# Designing a minibinder against SarZ

The target is SarZ, a helix-turn-helix transcriptional regulator from Pseudomonadota. Its site is mostly helical, with adjoining loops, and includes hydrophobic, polar and charged residues.

Target sequence: MSKPSAPQLSDFLCFAVYSANLAYGKAYKPILDKLGLTYTQYIAIIALWEEDNQTVSGLGEKLYLESNTLTPILKKLEAMGYVHRARDAADERQVRVGLTDAGRALRESALHMNLRDATGLTPEEFPVLQKAVVKLRNNLVKAAPGKG

Starting design, a 93-residue minibinder: QTAEEDMFQIFRVQFDFQQLSQNYFEAIEDGGKTYESIEDAEQQARDVEEKAEELKRLIREFIEKYGPGSELRRFLEEIISTADEALRIIRSQ

A model of the two together, with the target as the first chain:
Amino acid sequence: MSKPSAPQLSDFLCFAVYSANLAYGKAYKPILDKLGLTYTQYIAIIALWEEDNQTVSGLGEKLYLESNTLTPILKKLEAMGYVHRARDAADERQVRVGLTDAGRALRESALHMNLRDATGLTPEEFPVLQKAVVKLRNNLVKAAPGKG
Amino acid sequence: QTAEEDMFQIFRVQFDFQQLSQNYFEAIEDGGKTYESIEDAEQQARDVEEKAEELKRLIREFIEKYGPGSELRRFLEEIISTADEALRIIRSQ
């Protein structure tokens, strides 16, 4: 017998990252329930709070989401009255996404609802882990096969 | 390809499936009010279906290729079960 042992869950860094993301989603649930949003809808609207009026393609790049995943998220946010989508005046092949007054007002409901304390990380540990996760993400993006 | 690379691909597709299916099933629970047309709703159902089948294929290939231990196998089989439930609902409409 000369074969390696069967793969286990603990062998995979990608599982550690995946399960941490699930745990984040569950930890955000009180905030998400109050806002009526899914986790990814919330992340999309946070990105617009930081920089309003972005192209869909630019937002997708910022969020690491493919267009076919992002477009339904934005359509749902539009149906809820939080964003509007319109063709870009400078390039009609592109769609721009902007916040409505209701979408801007959601920020007040989310104020003071962050999870830094729930992570259990000290103020010194938090930026170290964040930088490590960003480094991992950037390396994996570079290593991925070209987008098709 | 290594087991890590193949598992990473499974998780990428799993994420897309979860997003597409969540958006679609929330919309049909709301009576389809967010869809611009019947064709839009049908396209999103096809997108969920395609992603569900891709996810199942990748997982089955992983299990066959690597023979994962029982805990990982059970986890992967739960993902297949979730994809099958989505397919069952879409195809019953």

Every structure and outcome here is a computed prediction, not a lab measurement. Each round makes one or more replacements in the running best, which is initially the starting design.

## Round 1: Q22L/Q44G/F62L

Q22L/Q44G/F62L is predicted to make the binder's hold on the target neither tighter nor looser. Position 22 in binder helix 1 becomes hydrophobic, while helix 2 loses a polar side chain at 44 and an aromatic ring at 62. Neither the start nor the variant can be placed reliably on the target, so there are no contacts to compare. The start remains the running best.

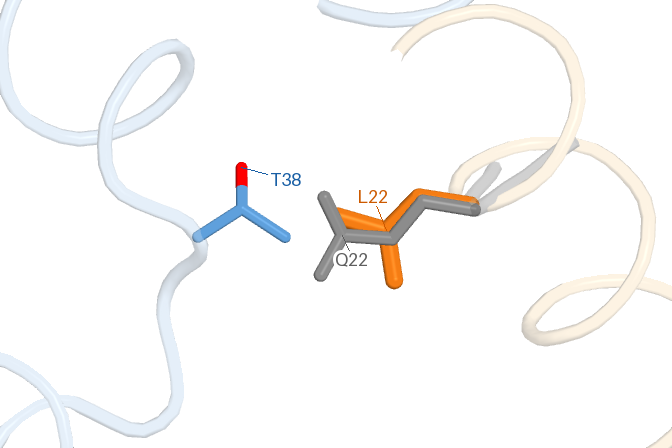
Q22L near target T38, with the old side chain in gray, the new one in orange and the target in blue. Only one of the repeated predictions is pictured each time, with dashes for its possible hydrogen bonds; only those that persist from model to model count as bonds in the text.

## Round 2: F11D

F11D leaves the predicted hold looser than that of the running best. A large hydrophobic ring in binder helix 1 becomes a small acid, which would be costly to bury. That is only a possible reason, since both poses are uncertain. F11 stays.

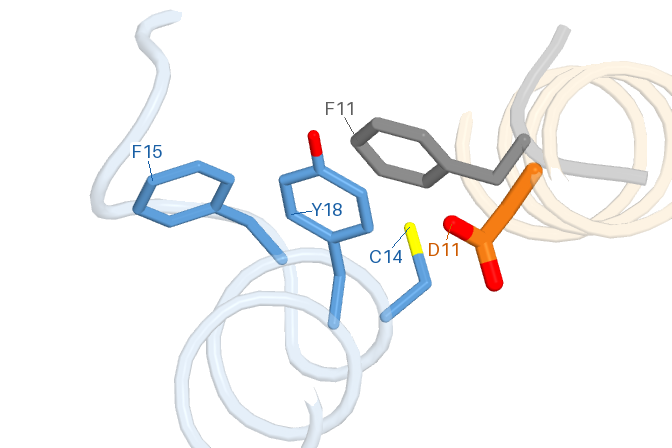
F11D with target C14, F15 and Y18.

## Round 3: M7I/F8G

Next to the running best, the M7I/F8G variant is predicted to bind about equally well. In binder helix 1, position 7 becomes branched and position 8 loses its side chain. With placement still unresolved, the tie says little about either position, and neither replacement is kept.

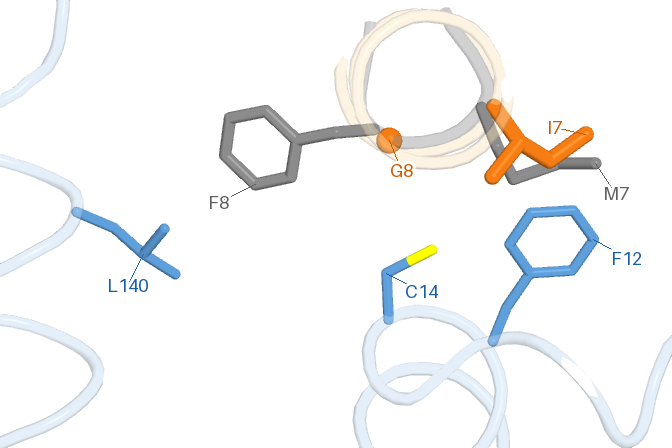
M7I/F8G with target F12, C14 and L140.

## Round 4: A3F/F8L/E26T/E36D

For A3F/F8L/E26T/E36D, the computed call is weakened binding. Binder helix 1 gains a ring at 3 and loses a ring at 8 and a charge at 26, and the acid in the following loop is shortened. No dependable pose exists to show which replacement hurts. All four are dropped.

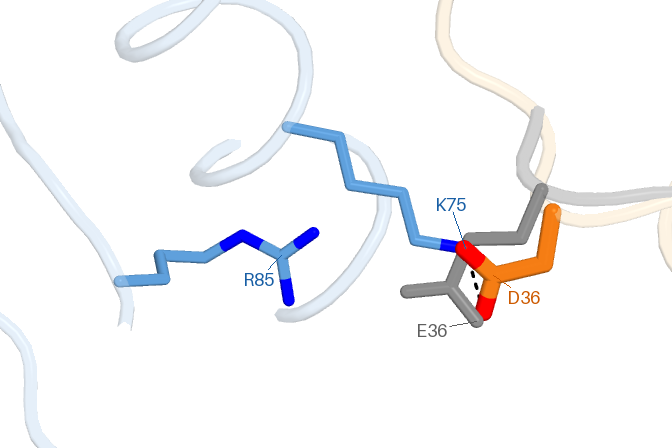
E36D with target K75 and R85, the old binder laid onto the new pose.

## Round 5: F11W/L72E

F11W/L72E is predicted to lower affinity. It enlarges a ring in binder helix 1 and puts a charge at a hydrophobic position in helix 3. Either could disturb packing, but the poses are too uncertain to tell. The pair is discarded.

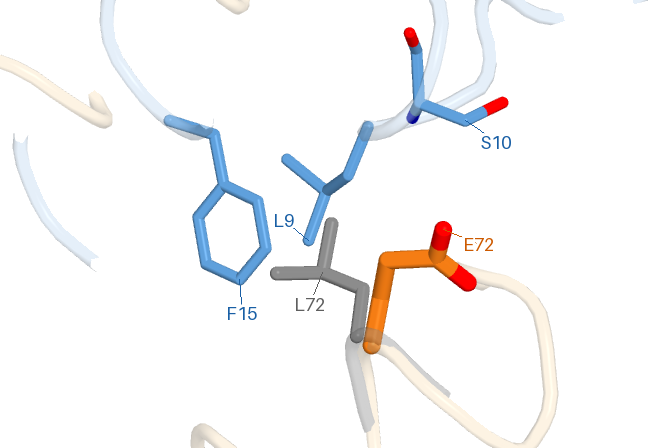
L72E with target L9, S10 and F15, the old binder laid onto the new pose.

## Round 6: G67D/E71A

On this prediction, G67D/E71A would make binding no different. An acid is added in the loop before binder helix 3 and another is removed from that helix, preserving net charge. The binder still has no settled position on the target, and the start remains the running best.

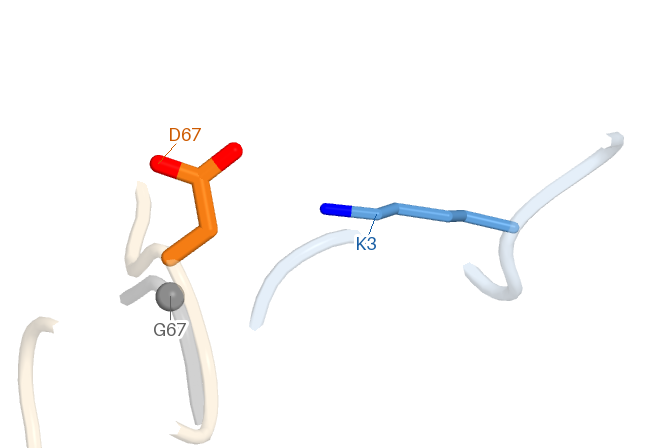
G67D with target K3.

## Round 7: T34S

T34S tightens the binder's predicted hold. The model now places the binder with confidence, with S34, in the loop after helix 1, resting against target K76.

Serine keeps threonine's hydroxyl but lacks its methyl group, which may let the loop settle more easily beside the target. With no reliable earlier pose, that remains an inference. T34S is carried forward.

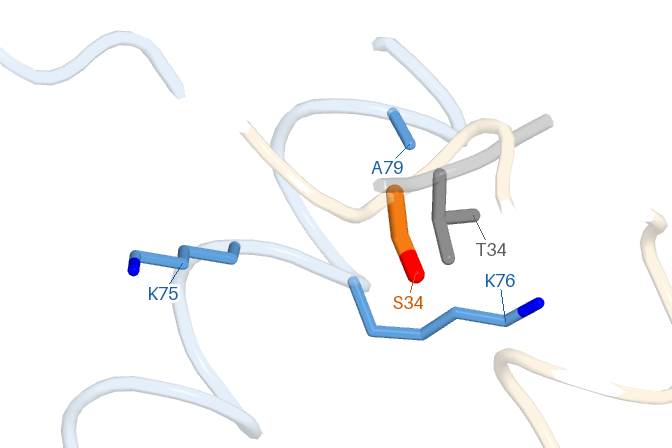
T34S with target K75, K76 and A79.

## Round 8: Q14K/S34Y

Q14K/S34Y leaves the predicted hold about as it was. In binder helix 1, K14 lies against target Y18 and hydrogen-bonds to it, as Q14 does. Binder Y34 keeps the contact with target K76 and also reaches A79, so small size is evidently not essential there.

Elsewhere, binder K51 gains a salt bridge to target E66 and binder F62 meets target F12. However, binder D16 comes close to the like-charged E66, and binder Q22, N23 and E26 lose contacts with target T38, T69 and Q41, respectively. Gains and losses may cancel. Neither replacement is kept.

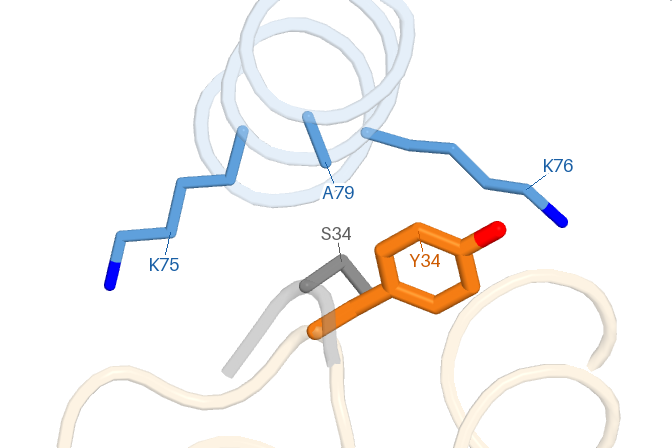
S34Y with target K75, K76 and A79.

## Round 9: L20Q/E36D/I79M

The L20Q/E36D/I79M variant is predicted to bind better than the running best. In binder helix 1, L20 touches target N68, whereas Q20 lies against T69 and hydrogen-bonds to it. An amide plausibly suits this polar patch better than a hydrocarbon.

In the binder loop, D36 keeps the salt bridges that E36 makes to target K75 and R85, and in this pose avoids the nearby acid E78. Position 79 in binder helix 3 has no consistent target contact before or after. The three cannot be credited separately, and all are carried forward.

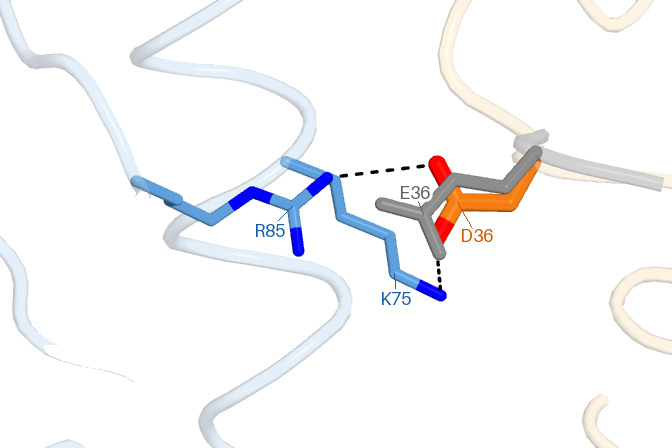
E36D with target K75 and R85.

## Round 10: D40H

The computed call for D40H is weakened binding. D40 in binder helix 2 forms a salt bridge with target K75, which the mostly neutral histidine only grazes. The bridge from binder D36 to target R85 also goes, as does the hydrogen bond from binder E26 to target Q41.

As a lone replacement, this is good evidence that the basic patch favors an acid at 40. D40 stays.

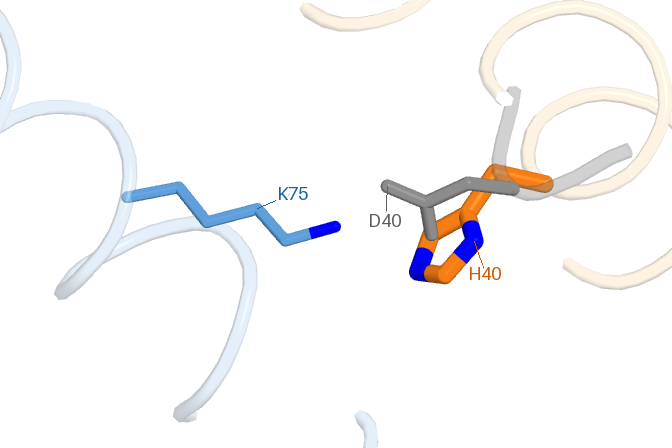
D40H with target K75.

## Round 11: N23Y

N23Y is predicted to lower affinity. N23 in binder helix 1 hydrogen-bonds to the backbone of target T69 and sits against P72. Tyrosine gives up both and touches I73 instead.

Binder Q19 also loses its contacts with target T40, T69 and I73, suggesting that the bulky ring displaces this part of the helix. New contacts from binder E26 to target T38 and from the binder S34 backbone to target K75 apparently do not compensate. N23 stays.

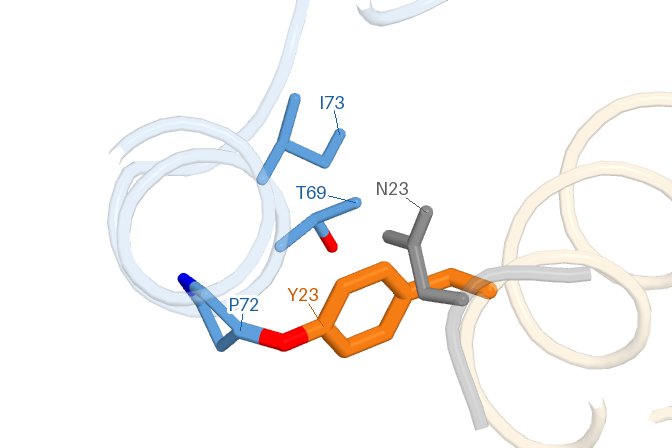
N23Y with target T69, P72 and I73.

## Round 12: L72F/F75W

On this prediction, L72F/F75W would make binding weaker. Both positions are in binder helix 3. L72 contacts target P7, Q8, L9 and F12, but F72 reaches only Q8 and L9. Binder F75 nestles against target L9, F15 and Y18, while W75 merely brushes L9.

Binder F8 gains target C14, but the backbone hydrogen bond between binder G69 and target P7 disappears. Two enlarged side chains may be more than this surface can accommodate. The pair is dropped.

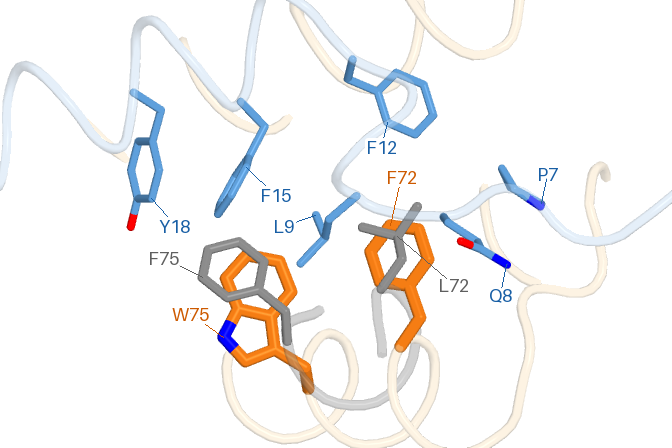
L72F/F75W with target P7, Q8, L9, F12, F15 and Y18.

## Round 13: M7L/L72F

M7L/L72F gives a tighter predicted hold. L7 in binder helix 1 covers target F12 and C14, as methionine does. This time binder F72 keeps all of leucine's partners, target P7, Q8, L9 and F12. Binder F8 gains target C14, while binder Y66 and F75 lose target P7 and Y18, respectively.

The contacts alone do not explain the gain, though closer hydrophobic packing might. The comparison points to F75W, alone or combined with F72, as the likely problem in round 12. Both M7L and L72F are carried forward.

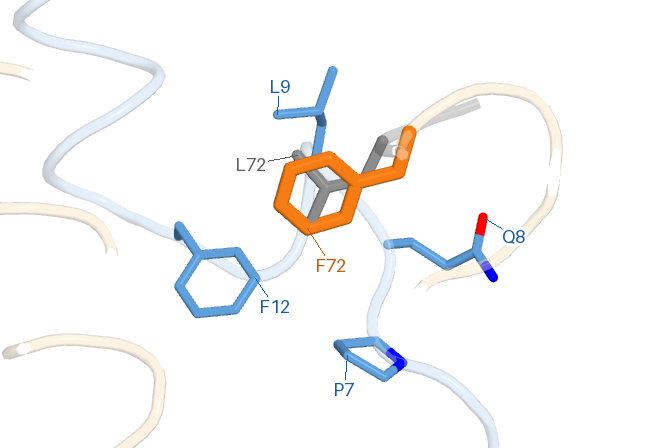
L72F with target P7, Q8, L9 and F12.

## Round 14: Q14E/Q18R/S81A/T82K

Q14E/Q18R/S81A/T82K leaves the predicted hold tighter than that of the running best. In the current pose, binder Q14 touches target Y18 without a hydrogen bond. E14 adds one, and a carboxylate is a good acceptor for a tyrosine hydroxyl. Binder Q18 skims target L22, and R18 only skims Y18 and L22. Positions 81 and 82 in binder helix 3 have no consistent target contact in either form.

Along binder helix 1, D16 gains a hydrogen bond to target T69, Q20 meets N68, and N23 meets I73 but loses its bond to the T69 backbone. No single replacement can be credited, and all four are kept.

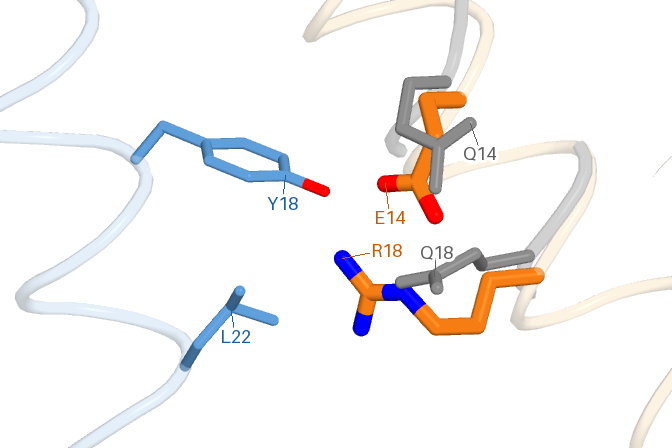
Q14E/Q18R with target Y18 and L22.

## Round 15: Q20L/D36E/G67D/F72L

Next to the running best, the Q20L/D36E/G67D/F72L variant is predicted to bind worse. Binder L20 still touches target T69 but cannot make glutamine's hydrogen bonds to N68 and T69. Binder L72 retains target P7 and L9 but lets go of Q8 and F12, although binder E71 gains L9.

At binder 36, both acids bridge to target K75 and R85, and both now lie near E78. Binder loop position 67 only grazes target A6 and P7 either way. The losses at 20 and 72 are the likeliest causes, though neither is isolated. The variant is dropped.

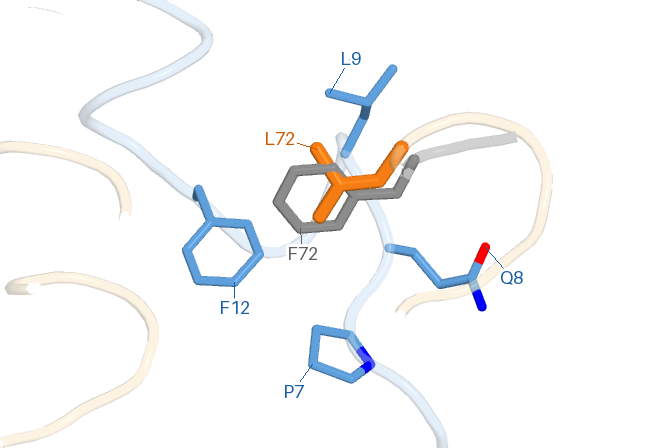
F72L with target P7, Q8, L9 and F12.

## Round 16: E14N/Q20H/Y66W

For E14N/Q20H/Y66W, the computed call is weakened binding. The shorter binder N14 keeps the hydrogen bond to target Y18 but no longer lies against it. Binder H20 touches target N68 without either of glutamine's hydrogen bonds. At 66, in binder helix 2, both rings make only glancing contact with target P7.

Binder D16 moves away from the like-charged target E66 but loses its bond to T69, and contact with target I73 passes from binder N23 to Q19. A thinner polar network may explain the decline. None of the three is kept.

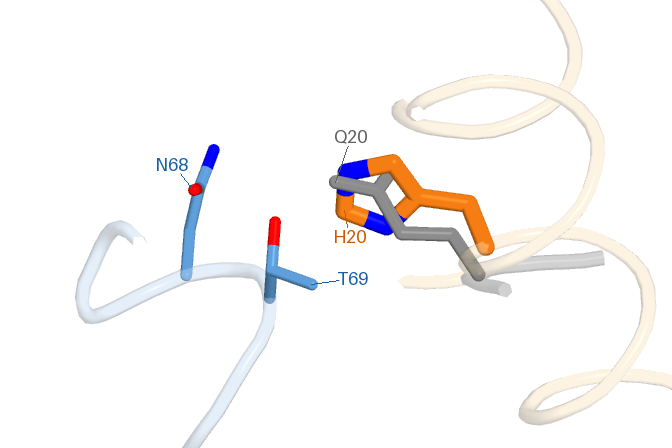
Q20H with target N68 and T69.

## Round 17: F8W/Y35F

F8W/Y35F is predicted to enhance affinity. W8 in binder helix 1 rests against target C14 and L140, as F8 does. Binder loop position 35 makes no consistent target contact with or without its hydroxyl, and binder E26 loses its hydrogen bond to target Q41.

The contacts do not account for the gain. The larger ring may bury more hydrophobic surface, or F35 may help the binder's own fold. Both replacements are kept.

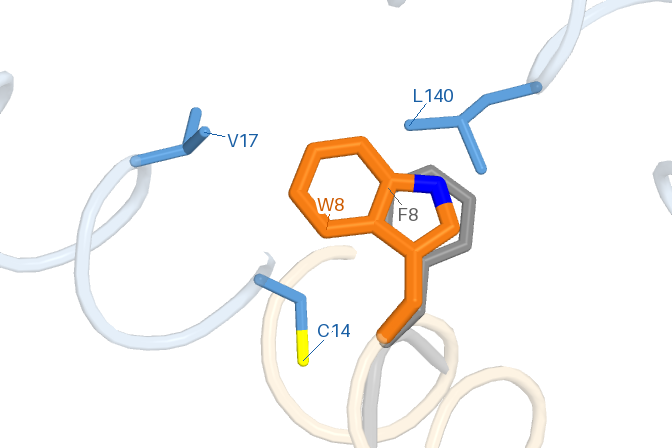
F8W with target C14, V17 and L140.

## The final design

The round 17 variant is the best overall. It is predicted to bind far better than the start, and its interface is modelled with confidence. It carries M7L/F8W/Q14E/Q18R/L20Q/T34S/Y35F/E36D/L72F/I79M/S81A/T82K.

Final sequence: QTAEEDLWQIFRVEFDFRQQSQNYFEAIEDGGKSFDSIEDAEQQARDVEEKAEELKRLIREFIEKYGPGSEFRRFLEEMIAKADEALRIIRSQ

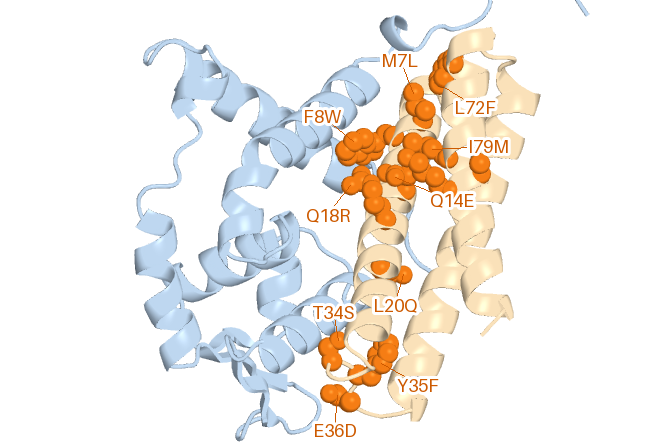
The final complex, with the target in pale blue, the binder in pale orange and side chains that differ from the start as orange spheres.

## What the predictions favor

Over the target's N-terminal region, the predictions favor hydrophobic side chains. Binder L7, W8 and F11 cover target F12, C14, F15, Y18 and L140, while binder F72 and F75 cover P7 through L9, F12, F15 and Y18. Binder M79 also reaches target Y18 in the final model, and binder G69 bonds to the P7 backbone. At binder 14, the favored designs have a long polar side chain that can both touch and hydrogen-bond to target Y18.

Around target T40, N68, T69, P72 and I73, they favor modest polar side chains: binder D16, Q19, Q20 and N23. The basic patch calls for acids, with binder D36 and D40 bridging to target K75, D36 also to R85, and D30 to K76. Serine at binder 34 is favored over threonine, and tyrosine appears tolerated. Binder K51 pairs with target E66.

The clearest replacements to avoid, each tested alone, are F11D, N23Y and D40H. Tryptophan at binder 75 and leucine or histidine at 20 also look unfavorable, though they were tested only alongside other changes.